Questions at a tryptophan: a minibinder on a zinc-finger domain protein

A tryptophan stands out on the surface where this binder sits: broad and aromatic, but also able to hydrogen bond. It belongs to a transcription factor zinc-finger domain-containing protein from Methylobacteriaceae. The binder is a minibinder of 64 residues. All structures and outcomes here are computed by a prediction model, and no experiment has confirmed any of them.

Target sequence: MSAPFCTDCGTEAAMMLGWEAVVSDPSLADARVWSCPVCRESWCRHDPISDRPIGTPAGEETRTARALLAERQIARIIAEALAQNPNASALADDRITGFTAALLGIERGHAAIEQLDLEQCRKLWHALHRASYADIVRHAQTYRPGKPTQSSLTEQGAAA

Starting binder sequence: LTVRLKDYTADELHEIVLRDAGKGRASRADLAAFLRFLDEVIAEGGAEVDLTIDDVIDRYMSRP

Predicted structure:
């Protein structure tokens, strides 16, 4: 079993039902969640289809920031991509992940929205607020993984 | 969401936020902190200054 680690404290999470955790949403009472035994308020959902965690456990404020980021900024950018090519969903997601990893100075494997902490969510929000899908594509076409970038994507003090 | 705070009750605004997020798979638990923040903005007179839900989201995401 590949349990996720808590975003806030790094403790290995335990799977339980929503009603057993501090999940207040009654629609999730019977859903499986991964709960941090130390923080107790930090959790993430289990995806029954993939049989994997949906990201990493996080507290309420971080979960809300992740949700807003996904439903507003990411959804808008993906809609822009789909307007150009109805089959572009997977490619757009990959390009957004690469953009996120570069912006935050982290590995792509850690750059899914559902894994980000609060500060990372806010930084990504501000960067995406002014970005179009065209900007994301431009980044993907000019960025080379493993090289520092001096782009206008508000990166500052990269790699101190 | 260009929905203006002054055109709706707090309960209506909550349902608008949840309905729109439901298209994107977010649950009420995922948005609870934002909904409480929205209630604070409304209580502080946010509805009297033509704010939209998007304006409130930007405020939430700009908090220290």
């Amino acid at each position: 079993m590949s349990a996720p680690f808590c975003t806030d404290c790094g403790t290995e999470a335990a799977m339980m039902l929503g009603w057993e955790a501090v999940v207040s949403d009654p629609s999730l009472a019977d859903a499986r969640v991964w709960s941090c035994p130390v923080c107790r308020e930090s959790w993430c959902r289990h995806d029954p289809i993939s049989d994997r965690p949906i990201g990493t456990p996080a507290g309420e404020e971080t979960r809300t920031a992740r949700a807003l980021l996904a439903e507003r900024q990411i959804a808008r950018i993906i809609a822009e991509a789909l307007a150009q090519n109805p089959n572009a969903s997977a490619l757009a997601d990959d390009r957004i992940t690469g953009f996120t990893a570069a912006l935050l100075g982290i590995e792509r494997g850690h750059a899914a929205i559902e894994q980000l902490d609060l500060e990372q969510c806010r930084k990504l929000w501000h960067a995406l607020h002014r970005a179009s899908y065209a900007d994301i594509v431009r980044h993907a076409q000019t960025y080379r993984p493993g090289k520092p970038t001096q782009s206008s994507l508000t990166e500052q003090g990269a790699a101190a | 969401l260009t929905v203006r705070l002054k055109d709706y009750t707090a309960d209506e605004l909550h349902e608008i936020v949840l309905r729109d997020a439901g298209k994107g798979r977010a649950s009420r638990a995922d948005l609870a902190a934002f909904l409480r923040f929205l209630d604070e903005v409304i209580a502080e007179g946010g509805a009297e200054v033509d704010l939209t839900i998007d304006d409130v989201i930007d405020r939430y995401m700009s908090r220290p």

The tryptophan is the target's W125. In the starting design, the binder's I57 and M61, both on helix 3, lie against it, and D58 hydrogen bonds to it. Nearby, the target offers greasy L68, basic R72 and R122, and an acidic pair, E60 and E61. Helix 2 of the binder runs past that pair, with R36 in a salt bridge to E60. Each variant below is made from the best design so far, the incumbent.

Q: The first variant joins A21L, at the end of helix 1, with S27N, in the loop before helix 2. Does a larger side chain at each site help?

A: It ranks better and becomes the incumbent. A21 only grazes the target's E71, while L21 rests against both E71 and R72. N27 adds a light touch on R45 to those on D25 and L28. D20 loses its salt bridge with R72, and L31 its contact with L68. The leucine's greater size probably helps, but the two mutations are not separated here.

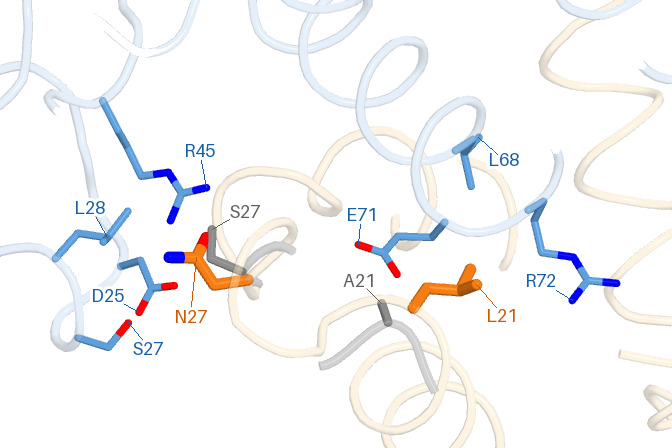
A21L/S27N, with old side chains gray, new ones orange and the target's residues, including E71, R72 and R45, blue. Here and below, any dashes link polar atoms that lie close in one sampled model; the text follows the consensus of the predictions, so the two can differ.

Q: Next comes A32K/I57W. One mutation puts a positive charge on helix 2; the other sets a tryptophan close to the target's own. What happens?

A: The variant ranks worse, so the incumbent stays. K32 gains a hydrogen bond to S24 and contact with E60, and W57 still touches L68, R72 and W125, as I57 does. L21 loses its contact with R72. These contacts don't explain the size of the drop; tryptophan's bulk may fit poorly, but that is a guess.

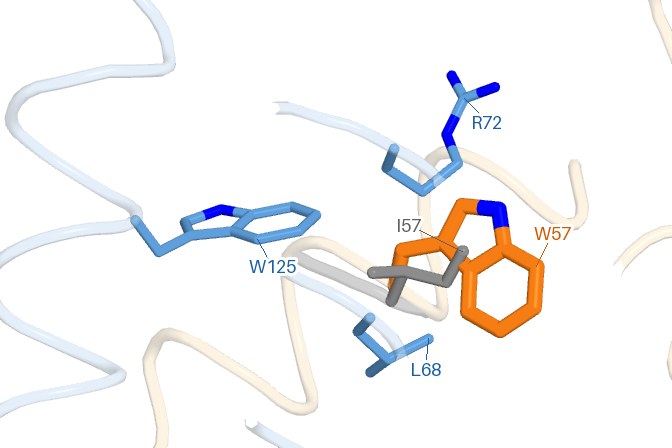
I57W beside the target's L68, R72 and W125.

Q: L21Q/N27S/A33E makes position 21 polar, returns position 27 to serine and puts an acid on helix 2. Is that a good trade?

A: This one comes out behind in the prediction and is not kept. E33 sits close to E60 and E61, and like charges repel, which probably hurts. Q21 keeps R72 but loses E71, and S27 touches only D25, lightly. Y60 also loses its hydrogen bonds to E61 and R122. L31 regains L68, but the three mutations can't be judged singly.

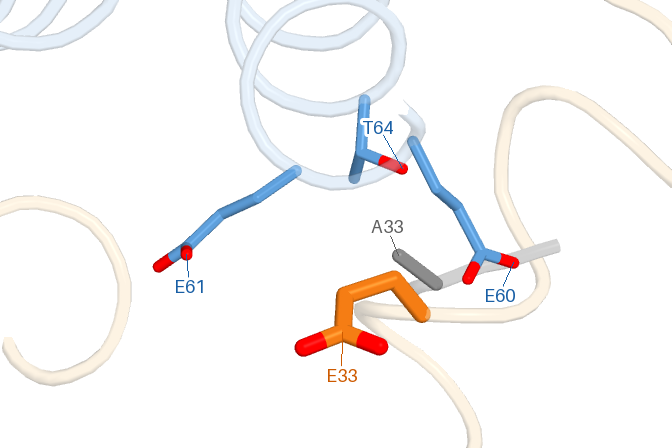
A33E facing the target's E60, E61 and T64.

Q: G24A/A26T/D30S changes two loop residues and swaps an acid at the start of helix 2 for a small polar residue. Which way does it go?

A: Neither way: it ranks about the same, and the incumbent is retained. T26 leaves A67 and E71 for R45, while A24 gains a backbone hydrogen bond to E71. S30 touches R63 and keeps a backbone hydrogen bond to T64. N27 picks up A67 and E71, but I57 lets go of R72. Gains and losses seem to cancel.

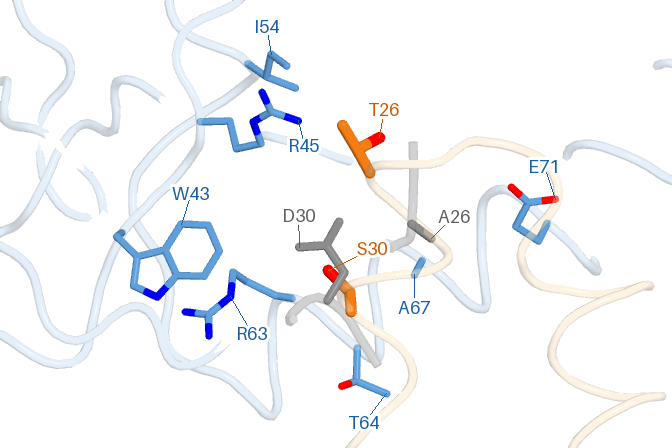
D30S and A26T near the target's R45, R63, T64 and E71.

Q: A29G/D30E/R36Y works along helix 2, trimming one side chain, lengthening an acid and replacing an arginine with tyrosine. Does the helix tolerate it?

A: The variant is predicted to destabilize the complex, and the incumbent stands. R36 holds E60 through a salt bridge; Y36, with no charge to offer, finds no steady partner, a likely part of the loss. G29 gives up A29's contact with D25. E30 still makes a backbone hydrogen bond to T64. The blame can't be divided.

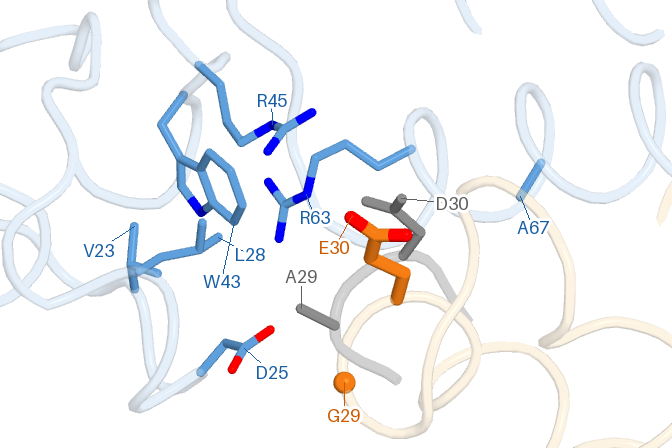
D30E and A29G near the target's D25, R45 and R63.

Q: D30I/I57M/M61V replaces the acid with a greasy residue and reshapes two side chains on helix 3. Can other hydrophobic residues do the same job?

A: Not in this combination, which ranks far worse and is dropped. M61 reaches A65, L68, C121, R122 and W125, but the shorter V61 keeps only R122 and W125, probably leaving greasy surface uncovered. M57 holds the same contacts as I57. I30 keeps a backbone hydrogen bond to T64. The three effects remain tangled.

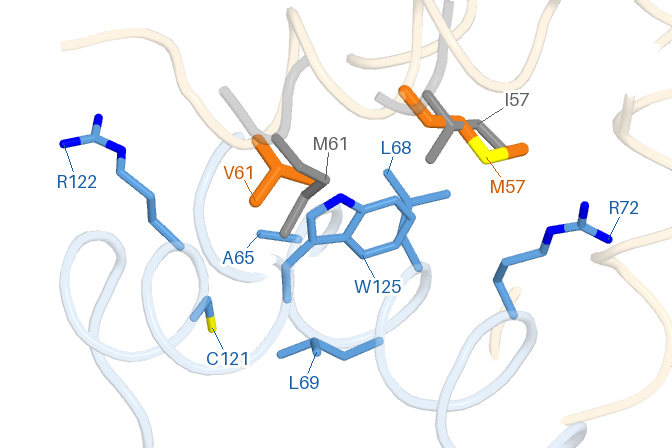
M61V and I57M around the target's L68, C121, R122 and W125.

Q: A33R stands alone, placing a long, positive side chain on helix 2. What does it do beside the target's acids?

A: It ranks better and becomes the new incumbent. A33 rests on E60 and T64; R33 lies against E60 and E61 and forms a salt bridge with E61. The attraction between opposite charges is the likely reason, and here no other mutation shares the credit.

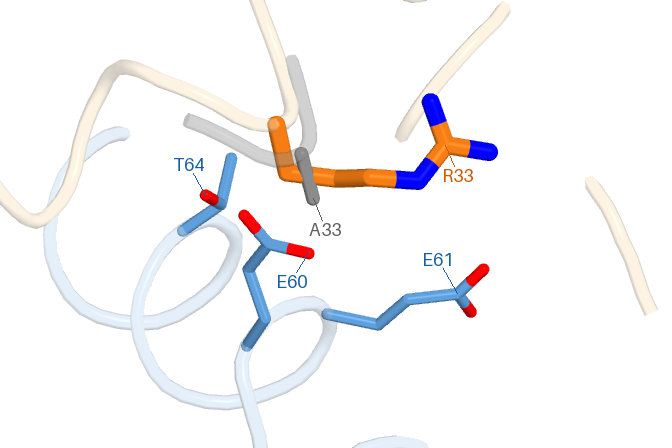
A33R with the target's E60, E61 and T64.

Q: D30Y/I57W brings in two large aromatics, one on helix 2 and one on helix 3. Is there room?

A: The pair ranks far worse, and the incumbent holds. In the incumbent, D30 forms a salt bridge with R63, which an uncharged tyrosine cannot replace. The model finds no placement it trusts for the variant, so its new contacts can't be read, nor the two mutations told apart.

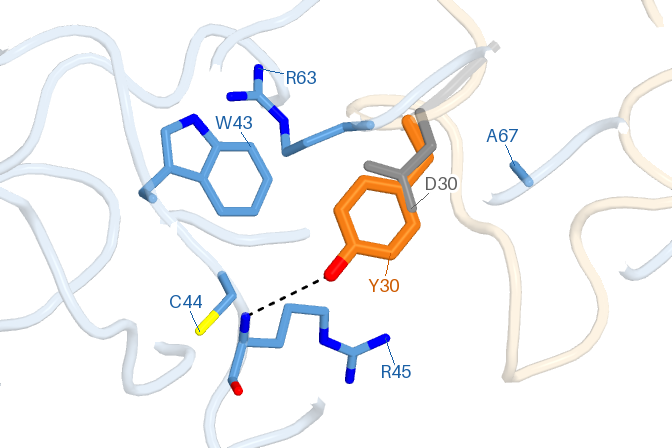
D30Y near the target's R45, R63 and A67.

Q: D58E, a single mutation on helix 3, lengthens the acid that hydrogen bonds to W125. Does the extra length matter?

A: Hardly: the variant ranks about the same, and D58 stays in the incumbent. E58 also hydrogen bonds to W125. The two side chains carry the same acidic group, which probably explains the tie.

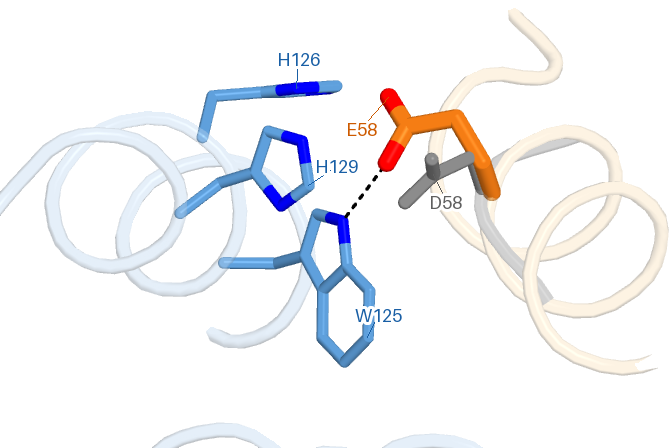
D58E beside the target's W125, H126 and H129.

Q: A29G/R33I removes a small side chain and exchanges arginine for a greasy residue. Is contact without charge enough at position 33?

A: Apparently not here, since the variant comes out far behind in the prediction and is set aside. I33 still touches E60 and E61 but cannot form R33's salt bridge, a probable cost. G29 loses D25, and R63 loses its own salt bridge with E61. How much each mutation contributes is unclear.

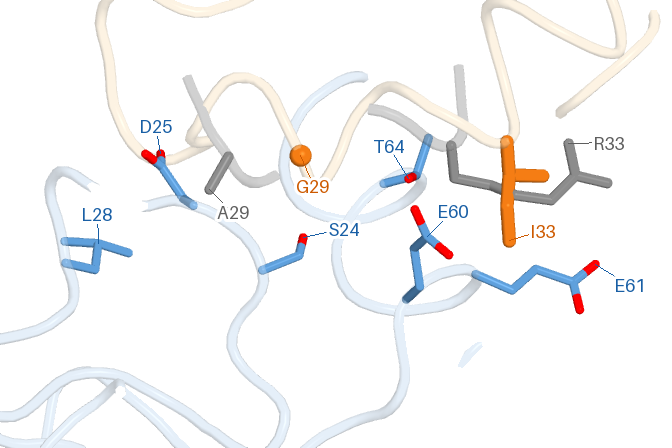
R33I and A29G near the target's D25, E60 and E61.

Q: L21F/D30E/M61N enlarges one greasy residue, lengthens an acid and makes position 61 polar. How does the site respond?

A: The variant ranks far worse, leaving the incumbent in place. M61 lies among A65, L68, C121, R122 and W125, and a polar asparagine probably suits that largely greasy patch poorly. The model gives no trustworthy placement for the variant, so this rests on the old contacts alone, and any of the three may be at fault.

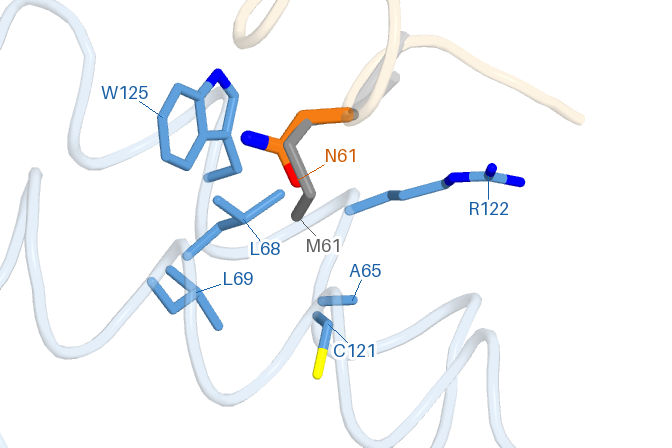
M61N, laid onto the earlier design's pose, near the target's L68, C121 and W125.

Q: A29N/I57W/R63N adds a polar side chain on helix 2, a tryptophan on helix 3 and a neutral residue near the binder's end. Does it hold together?

A: It is predicted to destabilize the complex strongly, and nothing is carried forward. R63 has a salt bridge with E61 and a backbone hydrogen bond to R122; N63, which lacks the charge, merely brushes R122. N29 keeps D25 and gains a hydrogen bond to S24, while W57 matches I57's contacts. Losing the R63 charge is a plausible cause, not an isolated one.

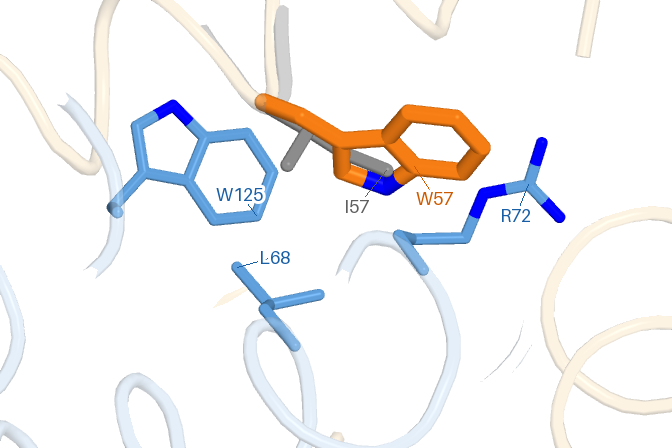
I57W beside the target's L68, R72 and W125.

Q: L21R/N27F/F34Q puts a charge at position 21, an aromatic in the loop and a polar residue at position 34 of helix 2. Can the interface absorb this?

A: The prediction puts it far behind, and the incumbent remains. F34 rests on L68, a greasy match that polar Q34 probably cannot equal. The incumbent's L21 covers E71 and R72, and N27 touches R45. With no reliable placement for the variant, the three can't be separated.

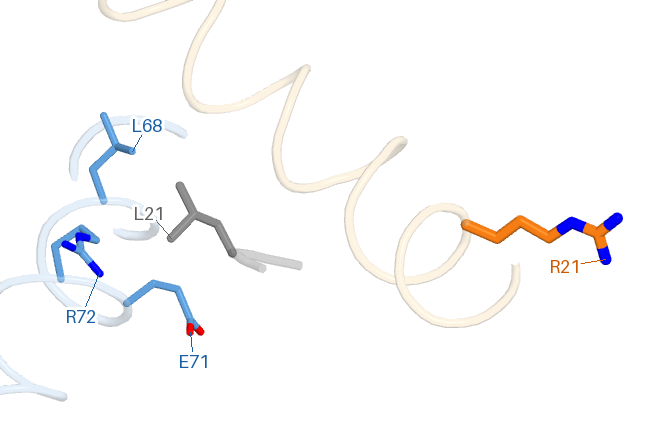
L21R, laid onto the earlier design's pose, near the target's L68, E71 and R72.

Q: L21A, on its own, returns position 21 to its starting residue. Does the leucine earn its place?

A: It seems to, because the variant ranks worse and L21 is kept. A21 only skims E71, where L21 covers E71 and R72; its smaller size is the likely reason. Backbone hydrogen bonds from A26 to E71 and from M61 to H126 also disappear.

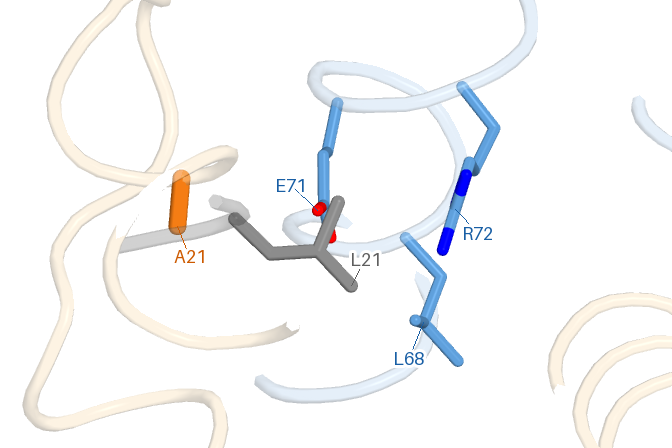
L21A near the target's L68, E71 and R72.

Q: R28P/A29S/M61F alters two neighbors at the start of helix 2 and puts an aromatic at position 61. What now?

A: The variant ranks better and becomes the incumbent. F61 keeps M61's contacts and adds L69, while S29 keeps D25 and adds a hydrogen bond to it. Neither R28 nor P28 has a steady target contact. Y60 loses its backbone hydrogen bond to R122. The broad aromatic ring probably suits this greasy patch, though the gain belongs to all three together.

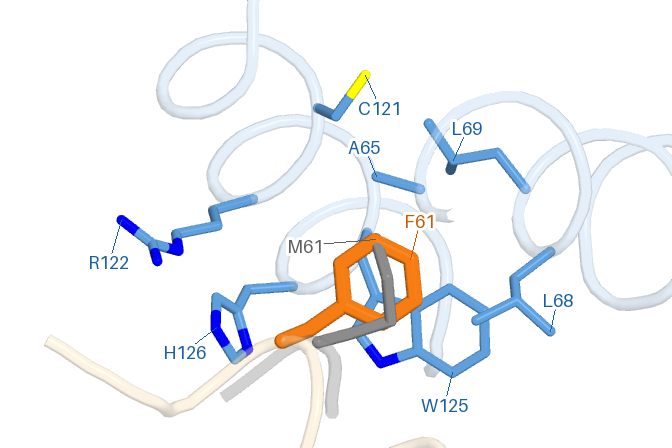
M61F among the target's L68, L69, C121 and W125.

Q: A32Y/I57F/D58E adds two aromatics and again lengthens the acid facing W125. Does it improve on the incumbent?

A: No, it ranks far worse and is not adopted. F57 keeps I57's contacts and E58 its hydrogen bond to W125, while Y32 finds no steady partner. Elsewhere, S29 loses its hydrogen bond to D25 and F61 its contact with L69, yet D20 regains a salt bridge with R72. The contacts don't account for so large a drop. D58E alone made little difference in an earlier incumbent, which casts more suspicion on the other two.

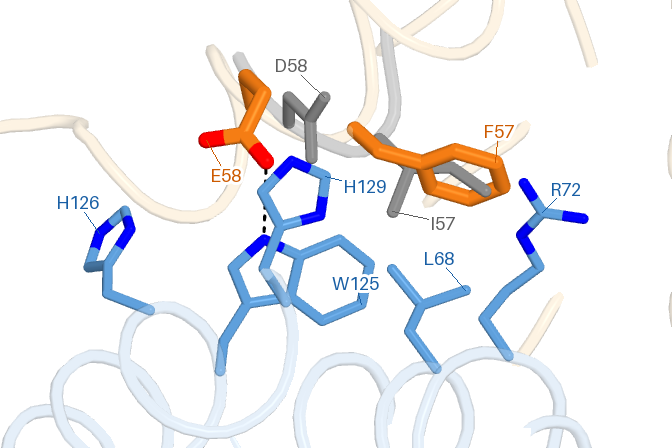
I57F and D58E beside the target's L68, R72 and W125.

The best design overall is therefore the R28P/A29S/M61F variant, which also carries L21, N27 and R33. It ranks far better than the starting design.

Final binder sequence: LTVRLKDYTADELHEIVLRDLGKGRANPSDLARFLRFLDEVIAEGGAEVDLTIDDVIDRYFSRP

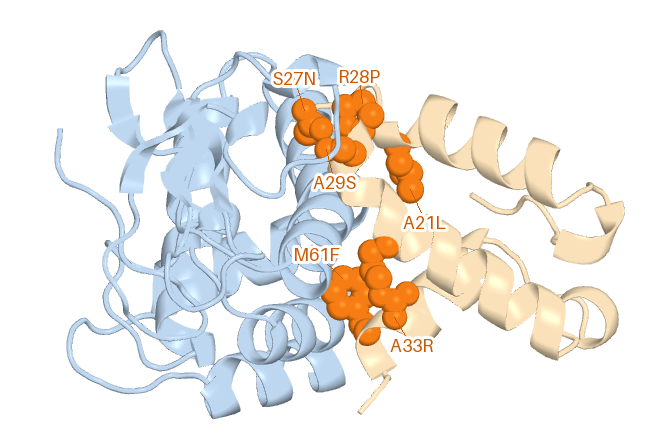
The whole final complex, with the target pale blue, the binder pale orange and side chains that differ from the start shown as orange spheres.

What does this target want from a binder? The predictions favor a greasy face on helix 3 against L68 and W125. Position 61 does best with a large hydrophobic side chain, phenylalanine or methionine; valine and asparagine appear only in losing variants. Isoleucine is the safe choice at 57, since tryptophan, methionine and phenylalanine all lose there, though never tested alone. An acid at 58 keeps the hydrogen bond to W125, whether aspartate or glutamate.

Facing E60 and E61, positive charge is favored. The case is clearest for R33, tested alone, while R36 and R63 make salt bridges whose loss coincides with poorer rankings in mixed variants. An acid at 33 is best avoided. At 21, leucine beats alanine in a direct test. F34 is worth keeping against L68, on thinner evidence. Position 29 favors a small side chain that reaches D25, with serine in the best design and glycine only in losing ones. D30 can pair with R63, but serine in mixed company ranks about level, so the aspartate looks useful rather than essential. Above all, keeping the same contacts does not guarantee an equal ranking, as the changes at 57 suggest.